# Side-chain swaps in an antibody Fv against SdhE

The surface that this antibody covered on SdhE, an FAD assembly factor from a Betaproteobacteria bacterium, was made up of helical faces, their adjoining loops and the C-terminal end of the chain. It mixed exposed hydrophobic side chains with charged groups and accessible backbone. No design here was made or assayed, so all structures and binding effects are computed.

Target sequence: MVTHTELNRMRWRCRRGMLENDLILTRFLDLRGEGITDQEVVALDRLLGLSDNELWDLLAGRQEPVDVAVKPLLDALRAI

Starting Fv: VH: QVQLKQSGPGLVQPSQSLSITCTVSGFPLSSYVMHWVRQSPGKGLEWLGVIIGNSVTVYNTPFTSRLSINKDNSKSQVFFKMNSLQSNDTAIYYCARQDSEPRSGFAYWGQGTLVTVSA VL: DILLTQSPVILSVSPGERVSFSCRASQSVSNYLHWYQQRTNGSPRLLIKYATQLASGIPSRFSGSGSGTDFTLSINSVESEDIADYYCQQYNQYPLTFGAGTKLELK

The two are predicted to dock like this:
């Protein structure tokens, strides 16, 4: 279970200075709140390791992930 | 080939609503960010808002209470609705597609819809 | 809101001359500055993205330079088809904003 402090740190990490990605990631965290799963946190950490352009291509559906473990989170983000 | 086609021109009475549909082809609407921009002699080019993903919108501050942007990816359509029009809302309204990169320019524009708000 | 100030309002040149358009931002926009051409009765046409990158299909006589607050669009040898209005636009932050434009006309 994600603590309030951990959720706030994730929100800060999602603000990467790329407007489109930031808006989608922030909306996702707002919708999940403290209900975000550990699997979603791990997948989010991996997505945040990508460049802004790589992440945007995944979120926009122009590319598919090399790491299939992030697919469930990516599907949720694409629905936003 | 990429095309953005806007619904026709409008004569609108004061205080009424404006609806414009932008129908796109040549690309999957779900993969691109779509913007609305208007142009008038008094204010030039004025950005109105954006839709990102399926439902994430940002509107220019003067329009937040009266502007709604929606889309239907399966129909390849973006919908613009603005309420409470006044004479200073007379302008050409455009839909535009952002290039695939973040914070990029708009290489594709609709043909524009002239909207005249009668006195 | 970020104000983009374009100067001059009108440029009058002869064909073949080099011309430059200025755009100054009220605060830094990094390289998130794009240039458009608009001919009479036409929709805007993207020329330059990210201050310096030529958009697809744009002739190489067009170029862009600058970063931060001071930006320049240049045409190294003006042709008659370049007669148009030219606009800068920032995408550093919402709301996105446009300059008021510079009109290019032939002498």
């Amino acid at each position: 279970m994600v603590t309030h402090t951990e959720l706030n740190r994730m929100r800060w990490r999602c603000r990467r200075g790329m407007l489109e990605n930031d808006l989608i990631l922030t909306r996702f965290l707002d919708l999940r709140g403290e209900g975000i799963t550990d699997q979603e946190v791990v997948a989010l950490d991996r997505l945040l390791g990508l460049s802004d352009n790589e992440l945007w291509d995944l979120l926009a559906g122009r590319q598919e992930p090399v790491d299939v473990a992030v697919k469930p989170l990516l599907d949720a983000l694409r629905a936003i | 080939q990429v095309q953005l086609k806007q619904s026709g021109p409008g004569l609108v009475q004061p205080s009424q609503s404006l609806s414009i549909t932008c129908t796109v082809s040549g690309f999957p609407l779900s993969s691109y960010v779509m913007h609305w921009v208007r142009q008038s002699p008094g204010k030039g080019l004025e950005w109105l808002g954006v839709i990102i993903g399926n439902s994430v919108t940002v509107y220019n501050t003067p329009f937040t209470s009266r502007l709604s942007i929606n889309k239907d990816n399966s129909k390849s359509q973006v919908f613009f609705k603005m309420n409470s029009l006044q004479s200073n809302d007379t302008a050409i309204y455009y839909c535009a597609r952002q290039d695939s990169e973040p914070r990029s320019g708009f290489a594709y524009w609709g043909q524009g819809t002239l909207v005249t708000v009668s006195a | 809101d970020i104000l983009l100030t374009q100067s001059p309002v009108i440029l009058s040149v002869s064909p073949g001359e080099r011309v430059s358009f200025s755009c100054r931002a009220s605060q830094s926009v990094s390289n998130y500055l794009h240039w458009y051409q608009q001919r009479t009765n036409g929709s805007p046409r993207l020329l330059i993205k990210y201050a310096t990158q030529l958009a697809s299909g744009i002739p190489s006589r067009f170029s862009g330079s600058g970063s931060g607050t001071d930006f320049t669009l240049s045409i190294n040898s003006v042709e008659s088809e370049d007669i148009a209005d030219y606009y800068c636009q920032q995408y550093n932050q919402y709301p996105l904003t446009f300059g008021a434009g510079t009109k290019l006309e032939l002498k």

HC and LC mark the antibody's heavy and light chains, and residues without either label belong to the target. Numbering runs sequentially along each chain and follows no antibody scheme. Each variant was built on the best design so far, the incumbent, and compared with it.

At the start, HC CDR-H3 lay along G17 to E20 and reached across to W56 and R62. HC CDR-H2 stretched from the helix bearing E20, L23 and I24 to the terminal A79 and I80. HC CDR-H1 met W56, A60 and R62, while LC CDR-L3 covered L19, E20 and L23.

## 1. HC I52M

The swap was I to M at position 52 of HC, in CDR-H2, where the isoleucine rested against E20, I24 and W56. The calculation strongly disfavored it, and HC I52 stayed.

The variant could not be placed reliably on the target, leaving no new contacts to interpret. Methionine is longer and more flexible than β-branched isoleucine, and may have fitted poorly with the surrounding residues of this design.

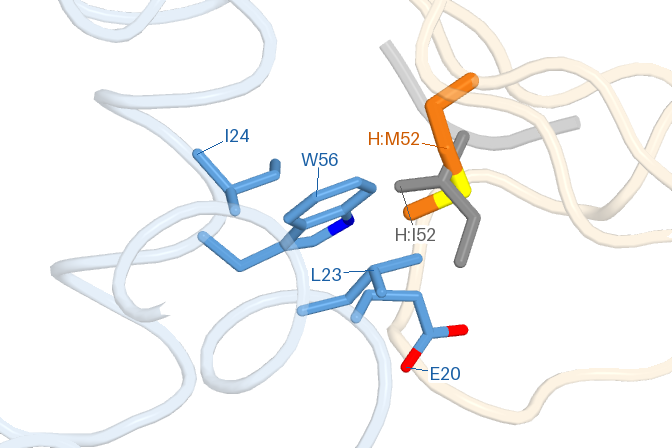
HC I52M near target E20, L23, I24 and W56, with the old side chain gray, the new one orange and target residues blue, as in all the close-ups. Here and below, any dashes link polar atoms that lie close in one sampled model; the text goes by what most predictions agree on, which may be fewer bonds.

## 2. HC R103Q

In CDR-H3, R was changed to Q at position 103 of HC. The arginine had hydrogen-bonded to the G17 backbone and leaned on L19, while its own backbone bonded to E20. This variant was predicted to bind more tightly and became the incumbent.

Glutamine gave up the G17 bond but made one to the L19 backbone, nestled against M18 and L19, and kept the backbone bond to E20. HC V58 also came into contact with L23. A shorter, neutral amide probably suited this stretch, where polar backbone ran beside greasy side chains.

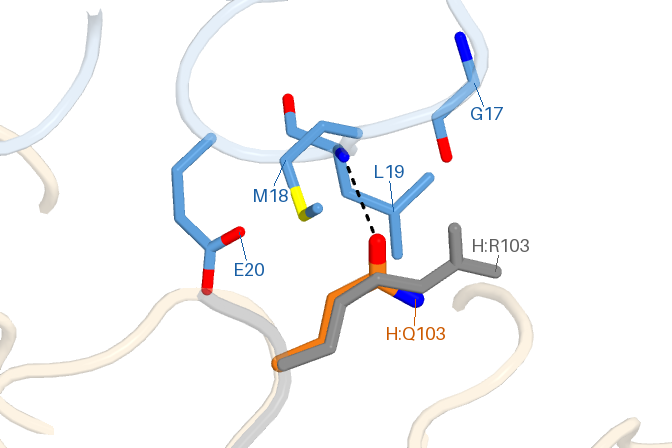
HC R103Q beside target G17, M18, L19 and E20.

## 3. HC Y32F

This variant carried Y to F at position 32 of HC, a CDR-H1 residue that only grazed R62. The swap was predicted to be tolerated, with no clear gain, so the tyrosine remained.

Phenylalanine made the same marginal contact, suggesting that the hydroxyl contributed little.

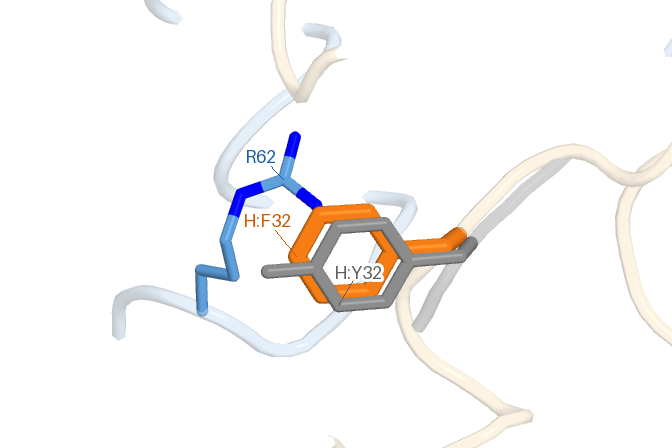
HC Y32F with target R62.

## 4. LC Y94F

On LC, Y became F at position 94 in CDR-L3. The tyrosine had lain against L19 and L23. The predicted effect was strongly negative, and the incumbent was retained.

No dependable binding arrangement emerged. Phenylalanine should suit leucine neighbors, and the lost hydroxyl had no identified bond to the target, so the contacts did not explain the result.

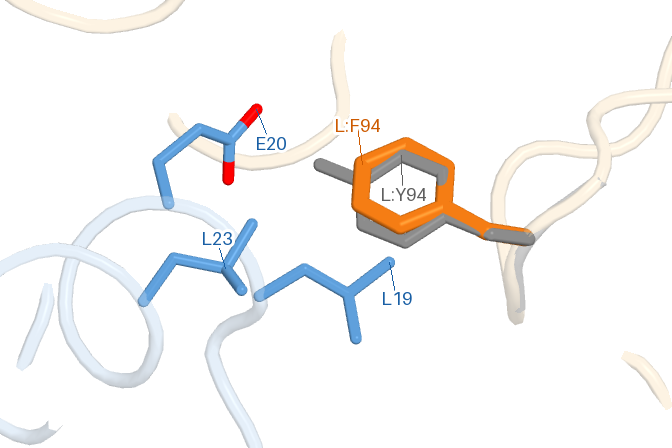
LC Y94F overlaid on the earlier design's pose, with target L19, E20 and L23.

## 5. HC Q103K

Here the swap was Q to K at position 103 of HC. The glutamine had touched M18 and L19, bonded to the L19 backbone and engaged E20 through its own backbone. Lysine was predicted to be severely damaging and was not kept.

The position of this variant on SdhE was uncertain. Lysine lacks the amide's paired donor and acceptor, which may have mattered here. Charge alone seemed an incomplete explanation, since the original arginine had been accommodated.

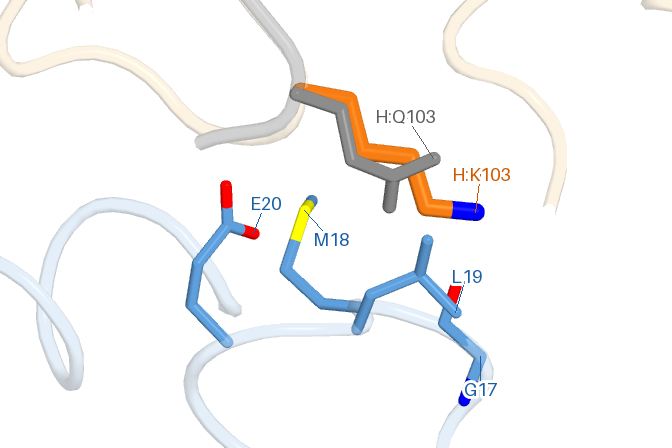
HC Q103K superimposed on the earlier design's pose, beside target G17, M18, L19 and E20.

## 6. HC I52G

Changing I to G at position 52 of HC replaced the side chain that contacted E20, I24 and W56. The variant was predicted to bind far more weakly, leaving the incumbent in place.

The calculation did not settle on a trustworthy complex. Glycine has no side chain to cover this largely hydrophobic patch, and it may also have loosened CDR-H2.

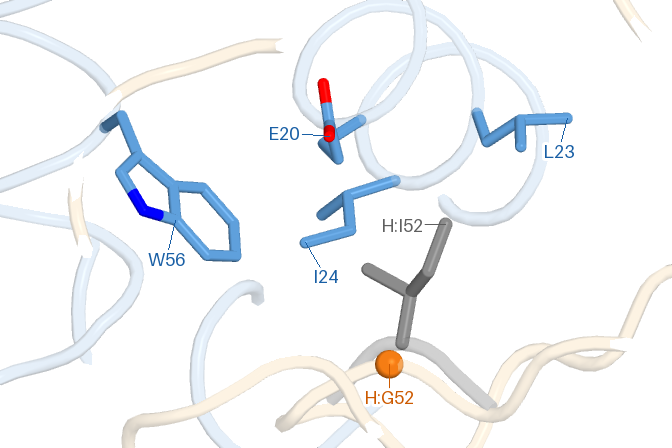
HC I52G overlaid on the earlier design's pose, with target E20, L23, I24 and W56.

## 7. LC Y91W

The swap was Y to W at position 91 of LC. This CDR-L3 tyrosine both pressed against L19 and hydrogen-bonded to E20. Tryptophan was heavily disfavored by the calculation and was dropped.

There was no reliable model of its contacts. The larger indole may have crowded the site, and its NH would not readily stand in for a hydroxyl at the tip of a tyrosine ring.

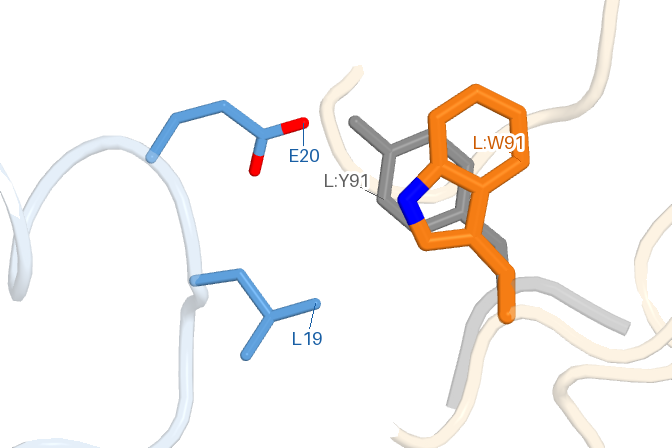
LC Y91W next to target L19 and E20.

## 8. HC S30A

At the edge of the interface in CDR-H1, S became A at position 30 of HC. The serine had just brushed A60. The predicted effect was neutral, and the incumbent stood.

Alanine was equally peripheral, so the side chain probably had little to do with recognition.

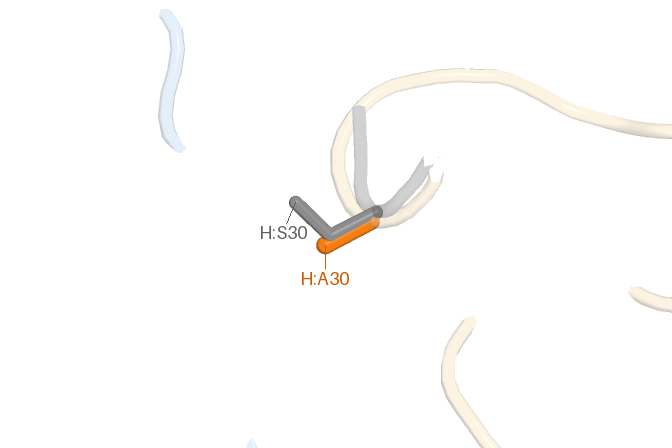
HC S30A, with no target residue near enough to be drawn.

## 9. HC S100V

This variant had S to V at position 100 of HC, in CDR-H3, where the serine's backbone hydrogen-bonded to W56 and R62. Predicted binding was essentially unchanged, and serine was retained.

Valine preserved both bonds. Because they came from the main chain, exchanging a small polar side chain for a modest hydrophobic one apparently mattered little.

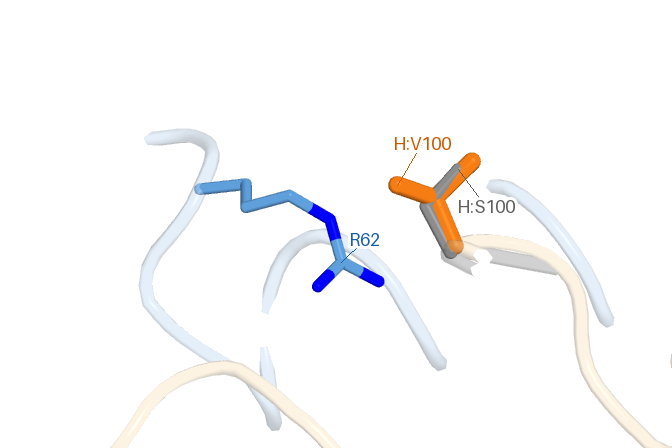
HC S100V near target R62.

## 10. HC Q103Y

The swap was Q to Y at position 103 of HC, replacing the residue that sat against M18 and L19 and hydrogen-bonded with L19 and E20. A large negative effect was predicted, so glutamine stayed.

The variant had no credible placement on the target. A rigid aromatic ring was probably hard to fit so close to the target backbone. With arginine, lysine and tyrosine all behind glutamine, the site appeared to prefer a compact polar group.

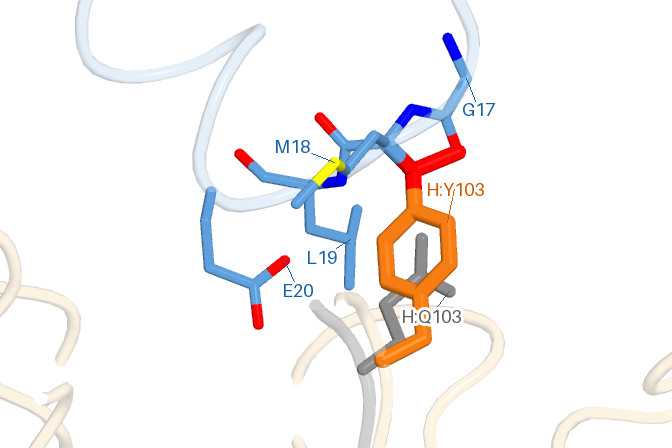
HC Q103Y alongside target G17, M18, L19 and E20.

## 11. HC Q98R

Near the base of CDR-H3, Q was changed to R at position 98 of HC. The glutamine had donated a hydrogen bond to E20. This swap was predicted to be highly damaging and was discarded.

Arginine formed a salt bridge with E20 and contacted W56, and LC Y91 gained packing against E20. However, the new positive charge lay close to R62, and HC Q103 lost its backbone bond to E20. Repulsion and a disturbed hydrogen-bond network probably outweighed the attractive ion pair.

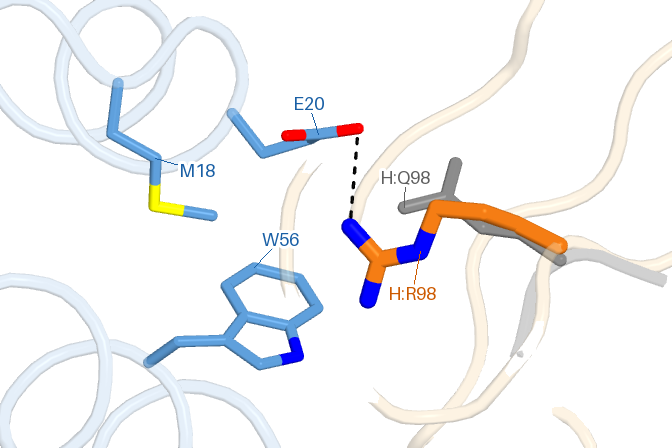
HC Q98R among target M18, E20 and W56.

## 12. HC N54K

In CDR-H2, N became K at position 54 of HC. The asparagine had hydrogen-bonded to the A79 backbone and shared a main-chain bond with I80. The calculation favored the swap, and this variant took over as the incumbent.

Lysine traded the A79 bond for packing against that residue and kept the main-chain bond to I80. Elsewhere, HC V56 gained contact with I80, and HC S100 with R62. Closer packing may have driven the gain. Attraction to the C-terminal carboxylate was conceivable, but no salt bridge appeared.

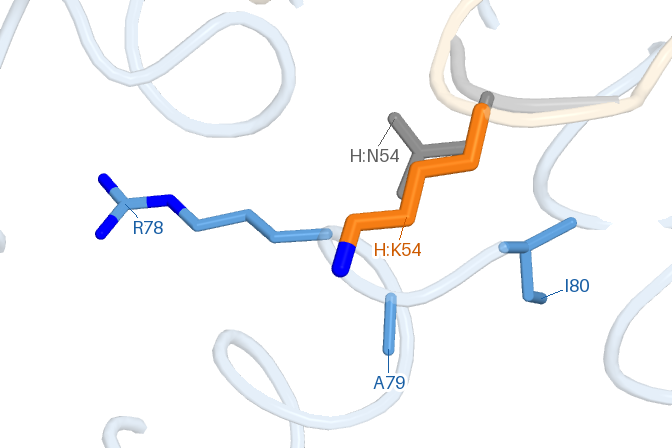
HC N54K beside target R78, A79 and I80.

## 13. LC Y94F

The swap of Y to F at position 94 of LC was now made with HC K54 present. The tyrosine still rested on L19 and L23. The variant was predicted to bind more weakly, and tyrosine was kept.

The penalty was smaller than in variant 4, and phenylalanine visibly retained both leucine contacts. The hydroxyl thus seemed useful in both backgrounds, perhaps through solvation or by supporting the antibody's own loops, though the target contacts did not reveal why.

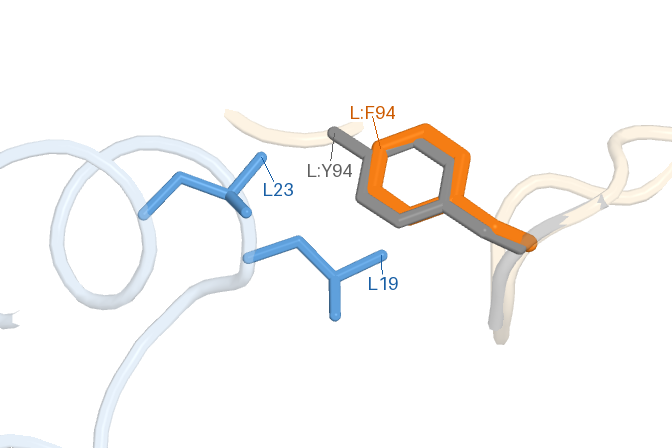
LC Y94F with target L19 and L23.

## 14. HC I52M

The swap of I to M at position 52 of HC was now made alongside HC Q103 and HC K54. The isoleucine still touched E20, I24 and W56. Methionine was predicted to be advantageous, making this variant the incumbent.

It kept E20 and I24, reached L23 and left W56, while HC P102 lost a contact with N53. The same swap had been strongly disfavored in variant 1, so its effect depended on the background. The intervening swaps may have seated the loops so that methionine could lie along the helix, but neither was isolated as the cause.

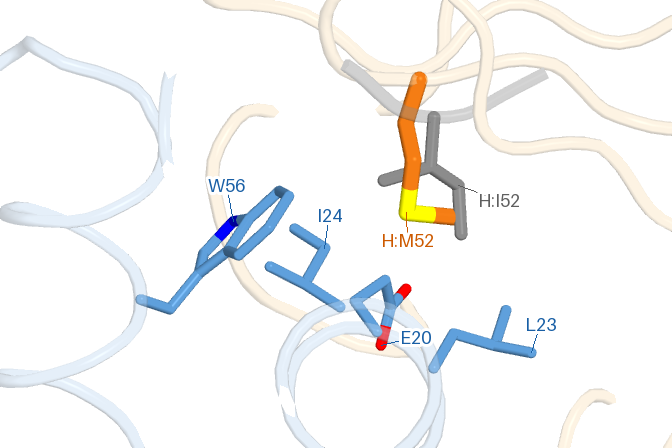
HC I52M with target E20, L23, I24 and W56.

## 15. LC N92G

In CDR-L3, N was changed to G at position 92 of LC, where the asparagine only skimmed L19. The calculation was indifferent to the swap, and the incumbent was kept.

Glycine stayed at the fringe of L19, suggesting that this side chain was dispensable.

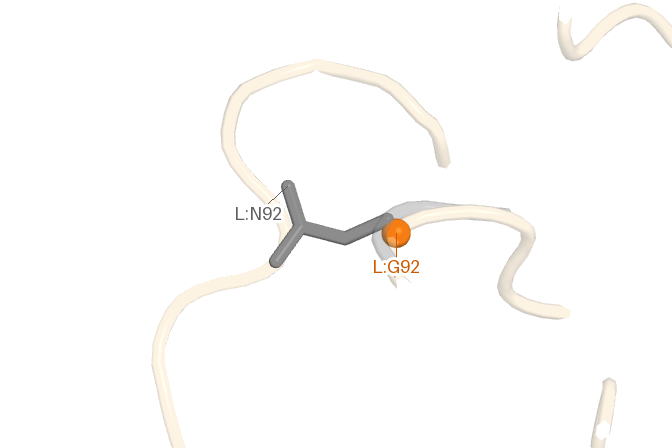
LC N92G, with no target residue within drawing range.

## The resulting design

The best design was variant 14, which combined HC R103Q, N54K and I52M with an unchanged LC. It was predicted to bind far more tightly than the starting Fv, with a confidently modelled interface.

Final Fv: VH: QVQLKQSGPGLVQPSQSLSITCTVSGFPLSSYVMHWVRQSPGKGLEWLGVIMGKSVTVYNTPFTSRLSINKDNSKSQVFFKMNSLQSNDTAIYYCARQDSEPQSGFAYWGQGTLVTVSA VL: DILLTQSPVILSVSPGERVSFSCRASQSVSNYLHWYQQRTNGSPRLLIKYATQLASGIPSRFSGSGSGTDFTLSINSVESEDIADYYCQQYNQYPLTFGAGTKLELK

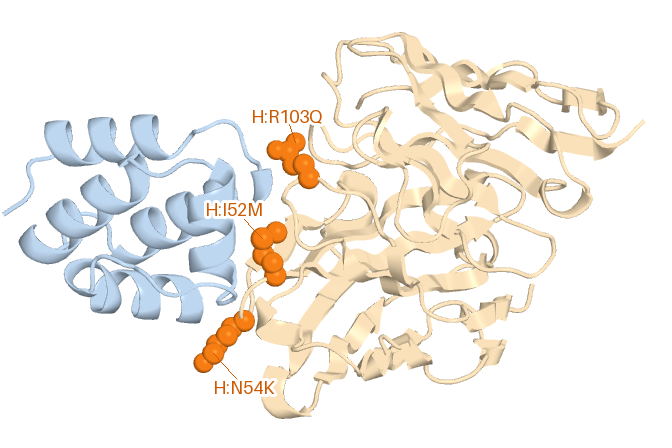
The final complex, with the target pale blue, the binder pale orange and the side chains that differ from the start shown as orange spheres.

## What SdhE wanted from a binder

The predictions favored neutral hydrogen-bond donors around E20, supplied by HC Q98, LC Y91 and the backbone of HC Q103. Glutamine was the preferred side chain tried at HC 103, where it covered M18 and L19 and bonded to the target backbone.

They also favored hydrophobic cover for L19, L23 and I24, from LC Y91 and Y94 and from HC M52, V56 and V58. Methionine beat isoleucine at HC 52 only in the later background. HC V33 and P102 covered W56, while lysine at HC 54 suited A79. Bonds involving backbone linked HC S55 and V56 to I80, HC S31 to A60 and R62, and HC S100 to W56 and R62. The swaps at HC 30, 32 and 100 and LC 92 made little difference.

The predictions argued against arginine at HC 98 near R62, lysine or tyrosine at HC 103, glycine at HC 52, tryptophan at LC 91 and removal of the LC Y94 hydroxyl.